# Side-chain changes in a nanobody directed at an EfeO-type cupredoxin-like domain

## Sequences and site

Target, an EfeO-type cupredoxin-like domain-containing protein from *Ephemeroptericola cinctiostellae*: MTDSKNFHMNKMKMVAITLWSGMFLFASEVHAEDLSINITIKDHRFYPSVSKVPAGVAFKIVFINTDKTSEDPASESMCFEKTVAGGSRQVIQIDPLQVGSYNFFGQFSRDTAQGTIIAE

Starting nanobody: QVQLVESGGGLVQAGGSLRLSCTASGRTSSIFLMAWFRQAPGKERDRVSAILRSGGNTWYHDSVKGRFTISRDNAKNTVYLQMNSLKPEDTAVYYCAAKGSDDSSGGRNFKYWGQGTQVTVSS

Backbone model:
């Protein structure tokens, strides 16, 4: 099954106003909004199973559990674990990743709940 | 509320082996992940290996894969780092670090740290 990447940019607000005469205190200010990706837990699986994020940029993962049972997304490479009750959602803040591939899995459904974050 | 104490560092010739231990005390039932970091002189602290509470899943930095093995004894609240085929570039202060349920964020900002143990690999 080939799924489109589920890549959600929370309010990416790029405000770059360049006024060179010193009339603004921060004439070339750029504000990066929090990057967020949504990952649905359904039938003991992650959807999408692969997500891409920019390397070097902090982001959030929103785990949305549509199963009736709890799941426990965890990753040793990204150093997180968070139990997500059935029918609930949880948000996990992830520090910037170097370029690479980072696996995560559901500790209650290891055989089926497998996922990957690709930082590039 | 968690204390980590490393041991097992020392001086060893290239090609040799060392086994590091890190014992956690305090509110250890909340720990979900333990990791080893290292910091060589003049370099930033890098993560070497990590292991989840379940013990079945491990992570290794590419520079140590196949040479280092992390393991955990949950009954003793201890993690080990078996370091084989040591090289001079493995010379560093090795730190044990842990994350508990009070910090489920991902990344290198661990809440609990040991004081470090020196590993020196001579050529």
């Amino acid at each position: 099954m080939t799924d489109s990447k589920n890549f959600h940019m929370n309010k990416m607000k790029m405000v770059a106003i360049t006024l060179w005469s010193g009339m603004f205190l921060f004439a070339s200010e750029v504000h990066a909004e929090d990057l967020s990706i949504n990952i649905t837990i359904k039938d003991h699986r992650f959807y999408p199973s692969v997500s891409k994020v920019p390397a070097g940029v902090a982001f959030k993962i929103v785990f949305i559990n549509t199963d009736k049972t709890s799941e426990d997304p965890a990753s040793e490479s990204m150093c997180f674990e968070k139990t997500v009750a059935g029918g609930s959602r949880q948000v996990i803040q992830i520090d910037p990743l170097q370029v690479g591939s980072y696996n995560f899995f559901g500790q209650f459904s290891r055989d089926t709940a497998q996922g990957t974050i690709i930082a590039e | 509320q968690v204390q980590l104490v490393e041991s097992g560092g020392g001086l060893v010739q290239a090609g040799g082996s060392l086994r590091l231990s890190c014992t956690a005390s305090g509110r250890t039932s909340s720990i979900f992940l333990m990791a080893w970091f290292r910091q060589a002189p003049g370099k930033e602290r890098d993560r070497v290996s990590a292991i989840l509470r379940s013990g079945g899943n491990t992570w290794y930095h590419d520079s140590v894969k196949g040479r280092f093995t992390i393991s955990r004894d949950n009954a003793k609240n201890t993690v080990y780092l078996q370091m084989n085929s040591l090289k001079p570039e493995d010379t560093a202060v090795y730190y044990c670090a842990a994350k508990g349920s009070d910090d489920s964020s991902g990344g290198r900002n661990f809440k609990y740290w040991g004081q470090g143990t020196q590993v020196t690999v001579s050529s």

The site comprised target residues Asp72 to Lys82, Ile92 to Asp95, and Phe105 to Arg110, a mixture of strands and loops met by all three complementarity-determining regions (CDRs) and framework Arg47. Numbering is sequential along each chain. All structures and binding effects were computed, and none was tested experimentally.

## Gly106 to histidine, Asn109 to lysine

Histidine in place of Gly106 with lysine in place of Asn109, both in CDR3, greatly reduced predicted affinity. Gly106 had formed backbone hydrogen bonds with target Gln93 and Asp95, and Asn109 had bonded to Asp95. Both replacements only grazed the target, and the starting design was retained.

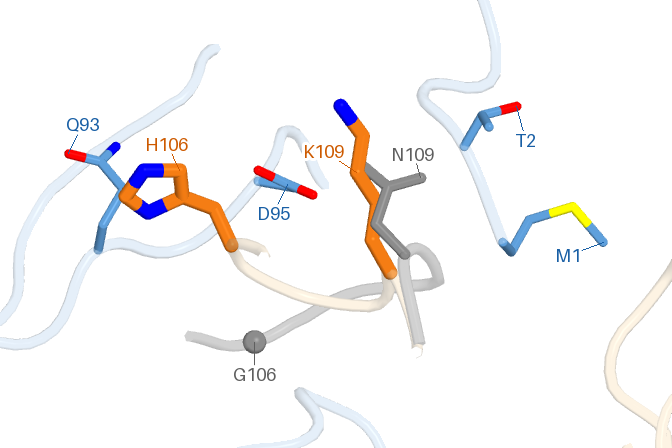
His106 and Lys109 near target Gln93 and Asp95, with the old binder overlaid on the new pose (old side chains gray, new orange, target blue). Dashes in these pictures mark polar contacts in a single prediction; the text goes by what most predictions agree on, which may be fewer bonds.

## Asn57 to glutamine, Gly106 to leucine

Glutamine in place of CDR2 Asn57 with leucine in place of Gly106 made predicted binding much weaker. Asn57 had rested against target Glu76 and Phe105 and hydrogen-bonded to Arg110. The candidate could not be placed reliably, leaving its contacts unknown.

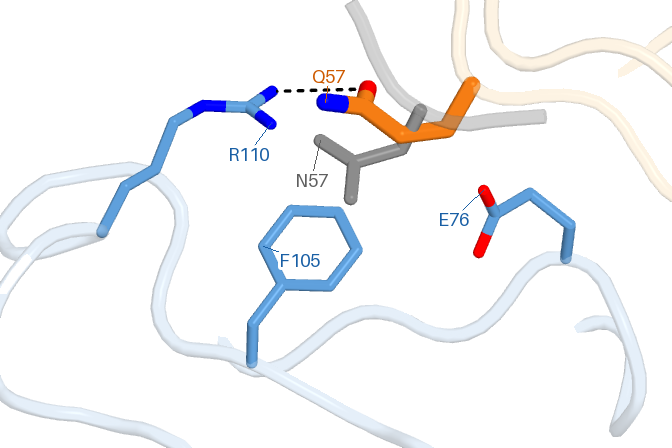
The change to Gln57, with target Glu76, Phe105 and Arg110.

## Arg53 to glycine, Ser54 to arginine

Introducing glycine in place of Arg53 and arginine in place of Ser54 improved the modeled grip of the best design so far. CDR2 position 53 made no lasting contact in either form. Ser54 had hydrogen-bonded to target Gln107 and Arg110, whereas Arg54 lay against Gln107 and formed a salt bridge with Asp72. Charge pairing plausibly helped, although the changes were not separated. Both were carried forward.

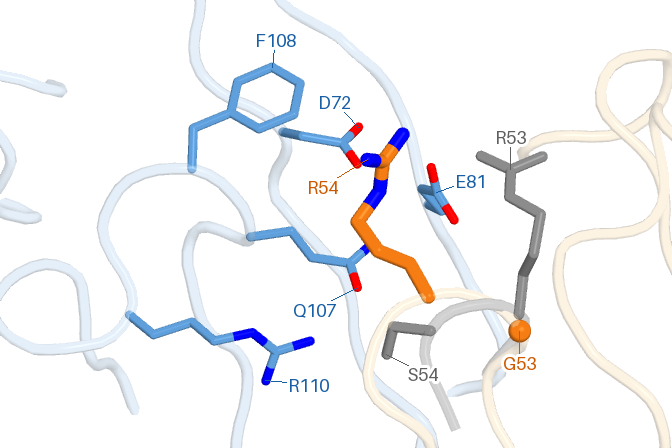
The changes to Gly53 and Arg54, with target Asp72, Glu81, Gln107, Phe108 and Arg110.

## Leu52 to phenylalanine, Arg54 to serine

For predicted binding, phenylalanine in place of Leu52 with serine in place of Arg54 was strongly detrimental. CDR2 Leu52 had nestled against target Ser75, Glu76 and Phe105. No dependable pose emerged. The ring may have crowded this spot, but serine also removed the charge that had paired with target Asp72.

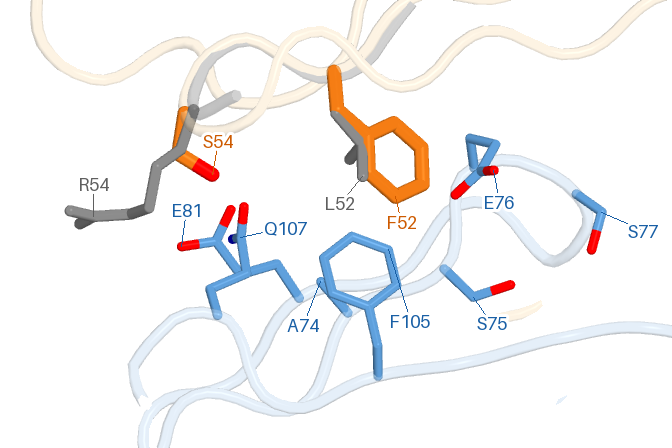
Phe52 and Ser54 overlaid on the earlier pose, near target Ser75, Glu76, Phe105 and Gln107.

## Arg54 to lysine, Lys99 to tryptophan

Lysine in place of Arg54 with tryptophan in place of CDR3 Lys99 reduced predicted affinity. Lys54 preserved the salt bridge to target Asp72 and contacted Glu81 and Phe108. Lys99 had hydrogen-bonded to the backbone of target Cys79, whereas Trp99 lay against Glu81 and Lys82. Binder Gly106 also lost its bond to Asp95, so weaker CDR3 anchoring may have contributed.

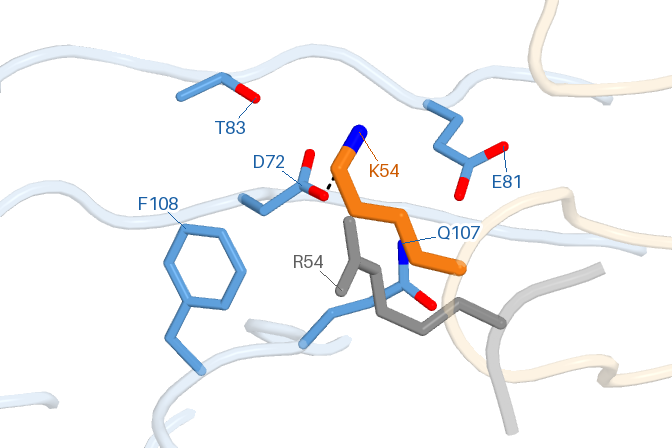
The change to Lys54, with target Asp72, Glu81, Gln107 and Phe108.

## Asn57 to arginine

Arginine in place of Asn57 left predicted binding about the same. Contact with target Glu76 and Phe105 persisted without the hydrogen bond to Arg110, suggesting that this bond was dispensable. The change was not adopted.

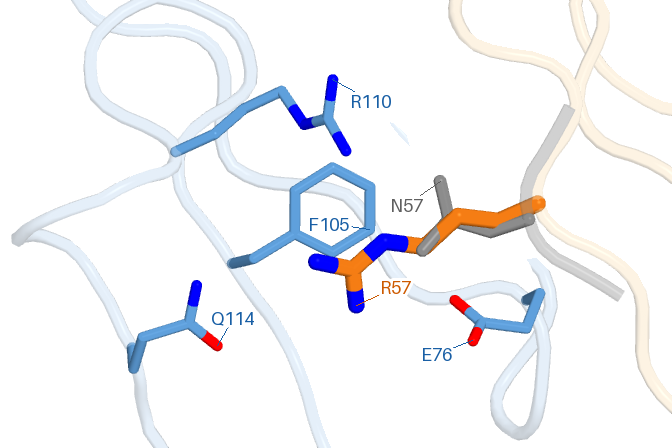
The change to Arg57, with target Glu76, Phe105, Arg110 and Gln114.

## Gly106 to tyrosine

Grafting tyrosine in place of Gly106 onto the best design so far greatly loosened its modeled grip. Tyrosine touched target Gln93 and Asp95 but lacked glycine's backbone bonds to them. Binder Gly107 and Lys99 also lost their bonds to target Met78 and Cys79. The added side chain probably disrupted the loop's close backbone approach.

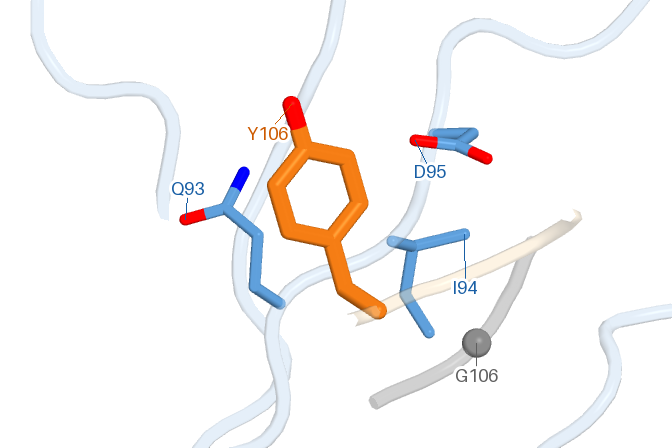
Tyr106 near target Gln93, Ile94 and Asp95, with the old binder overlaid on the new pose.

## Asn57 to leucine, Asn109 to threonine

In terms of predicted binding, leucine in place of Asn57 with threonine in place of Asn109 was highly detrimental. Asn57 had contacted target Glu76, Phe105 and Arg110, while Asn109 by then only brushed Asp95. The candidate's placement was too uncertain to implicate either change.

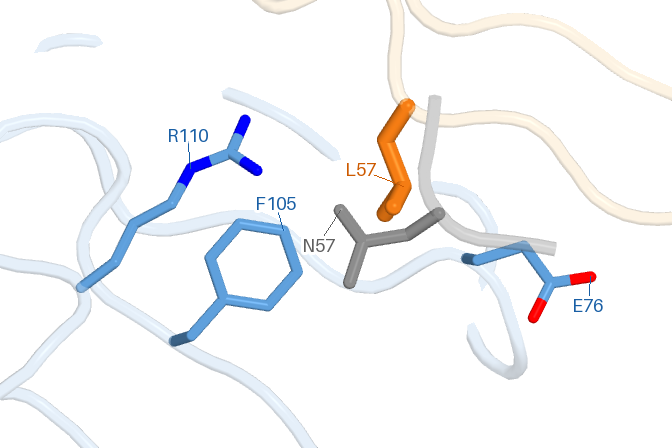
The change to Leu57, with target Glu76, Phe105 and Arg110.

## Leu33 to lysine

Lysine in place of CDR1 Leu33 sharply reduced predicted affinity. Leucine had rested on target Glu76 and Cys79, and the candidate yielded no trustworthy pose. Despite the nearby glutamate, this position may need a compact nonpolar side chain.

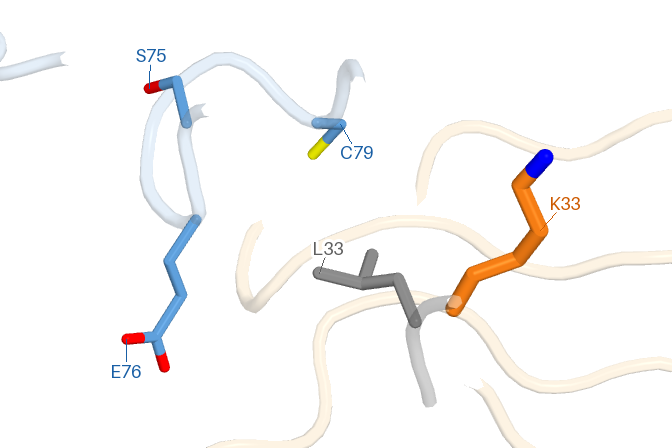
The change to Lys33, with target Ser75, Glu76 and Cys79.

## Gly55 to serine

Serine in place of CDR2 Gly55 made predicted binding stronger. Glycine had only skimmed target Arg110, whereas serine contacted Phe105 and hydrogen-bonded through its backbone to Gln107. A small side chain apparently added packing while letting the backbone engage. The change was carried forward.

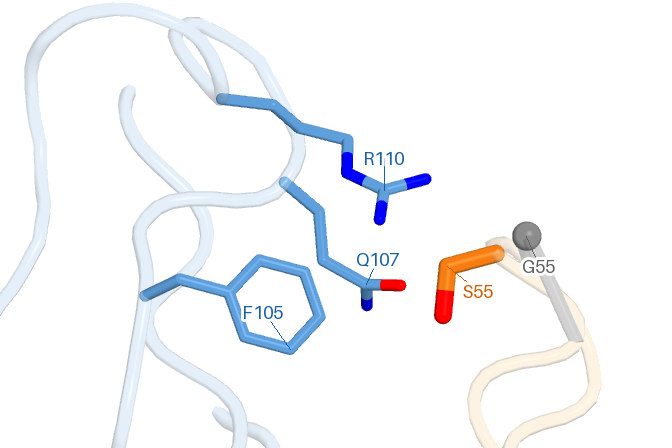
The change to Ser55, with target Phe105, Gln107 and Arg110.

## Gly107 to glutamate, Arg108 to tyrosine

Introducing glutamate in place of Gly107 and tyrosine in place of Arg108 greatly loosened the modeled grip. Within CDR3, Gly107's backbone bond to target Met78 gave way to marginal contact with Cys79 and Asp95, while position 108 remained peripheral. Neighboring Gly106 lost its backbone bonds too, consistent with a displaced loop.

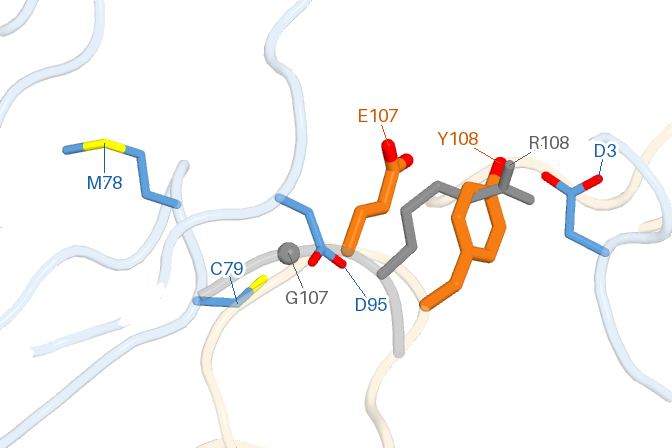
The changes to Glu107 and Tyr108, with target Asp3, Met78, Cys79 and Asp95.

## Ser55 to alanine, Gly106 to alanine

For predicted binding, alanine in place of both Ser55 and Gly106 was strongly detrimental. Ala55 still touched target Phe105 but lost the bond to Gln107. Ala106 met target Ile94 and kept the backbone bond to Gln93, but not to Asp95. Either loss could have mattered.

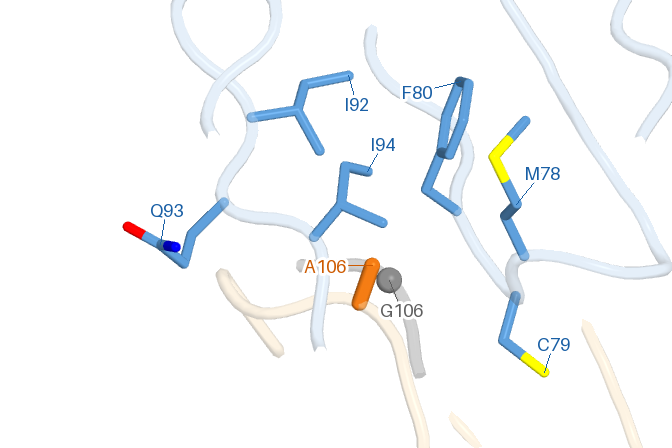
The change to Ala106, with target Met78, Cys79, Ile92, Gln93 and Ile94.

## Ser55 to threonine, Asn109 to leucine

Threonine in place of Ser55 with leucine in place of Asn109 greatly reduced predicted affinity. Thr55 hydrogen-bonded to target Gln107 and touched Arg110, but gave up serine's backbone bond and Phe105 contact. Leu109 lost asparagine's faint contact with target Asp95. Threonine's branching may have fitted poorly, although it was not tried alone.

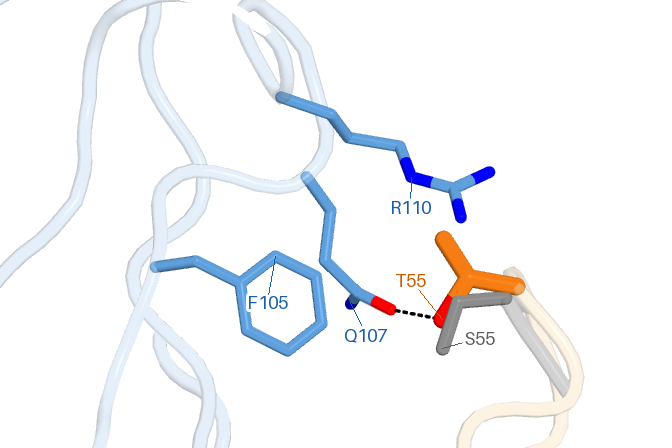
The change to Thr55, with target Phe105, Gln107 and Arg110.

## Leu52 to isoleucine

Isoleucine in place of Leu52 made predicted binding much weaker. Both residues contacted target Ser75, Glu76 and Phe105, so the contacts did not explain the result. A requirement for leucine's particular shape was one possibility.

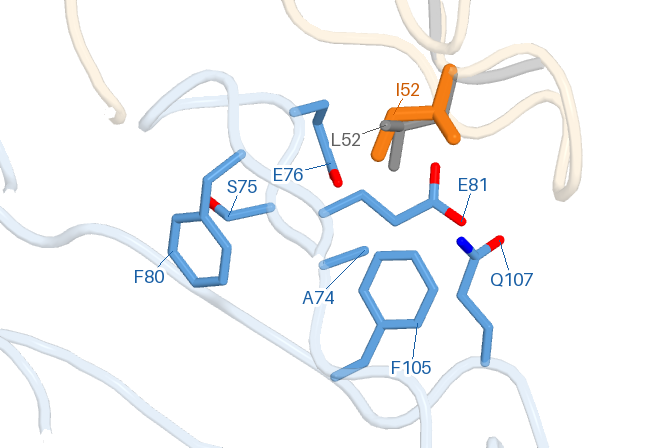
The change to Ile52, with target Ser75, Glu76, Phe105 and neighboring residues.

## Leu33 to phenylalanine

Grafting phenylalanine in place of Leu33 onto the best design so far greatly loosened its modeled grip. The ring kept leucine's contact with target Cys79 and reached Glu76, but binder Ser55 lost contact with Phe105. The extra bulk may have shifted CDR2, suggesting that hydrophobicity alone was insufficient here.

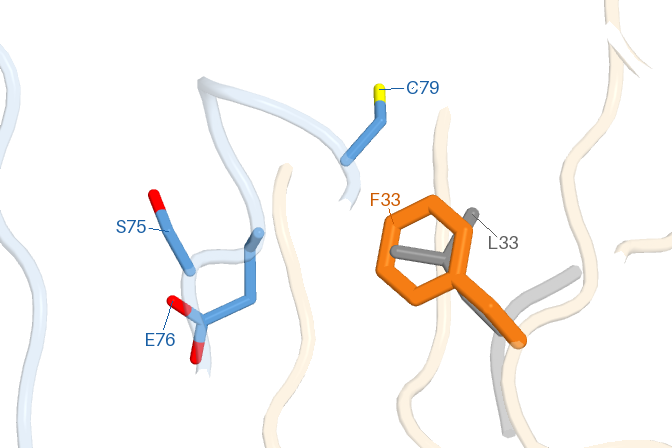
The change to Phe33, with target Ser75, Glu76 and Cys79.

## Phe32 to tryptophan, Gly106 to serine

In terms of predicted binding, tryptophan in place of CDR1 Phe32 with serine in place of Gly106 was highly detrimental. Phe32 had lain against target Phe80 and Glu81, whereas tryptophan only grazed Glu81. Ser106 kept the backbone bond to Gln93 and added side-chain bonds to the Gln93 and Asp95 backbone. However, binder Arg54 lost a salt bridge to Glu81, and Ser55 and Asn57 left target Phe105, which may have outweighed the new bonds.

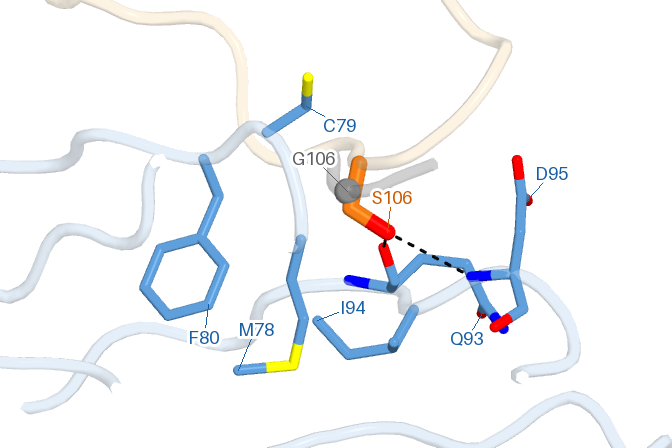
The change to Ser106, with target Met78, Cys79, Gln93, Ile94 and Asp95.

## Final design and interface preferences

The best design carried glycine in place of Arg53, arginine in place of Ser54 and serine in place of Gly55. It had a confidently modeled interface and was predicted to bind far more strongly than the starting nanobody.

Final nanobody: QVQLVESGGGLVQAGGSLRLSCTASGRTSSIFLMAWFRQAPGKERDRVSAILGRSGNTWYHDSVKGRFTISRDNAKNTVYLQMNSLKPEDTAVYYCAAKGSDDSSGGRNFKYWGQGTQVTVSS

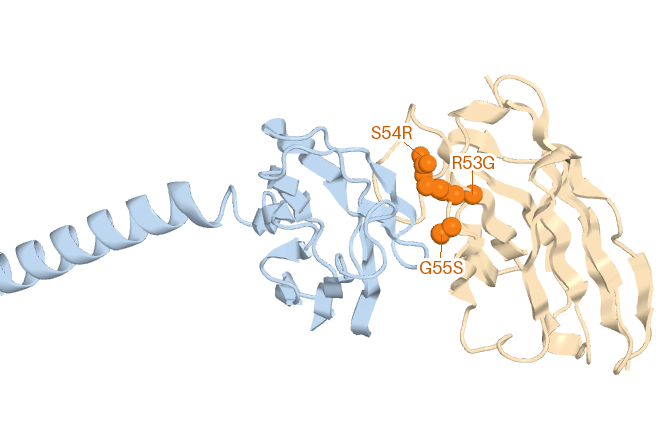
The final complex, with the target pale blue, the binder pale orange and the changed side chains as orange spheres.

In CDR2, the predictions favored arginine at 54, facing target Asp72 and Glu81, alongside glycine at 53 and a small serine at 55 against target Phe105 and Gln107. Position 57 accepted asparagine or arginine. Nonpolar packing came from binder Leu52 against target Ser75, Glu76 and Phe105, Leu33 against Cys79, and Phe32 against Phe80 and Glu81. Binder Arg47, Trp59 and Phe110 also contacted the Glu76 to Cys79 stretch but were never varied.

In CDR3, the predictions favored glycines at 106 and 107, pairing with the backbone of target Gln93, Asp95 and Met78, and lysine at 99, bonded to the Cys79 backbone. They argued against charge or added bulk at 33, even an isomeric replacement at 52, and side chains at 106 or 107, although among these glycine replacements only Tyr106 was examined alone.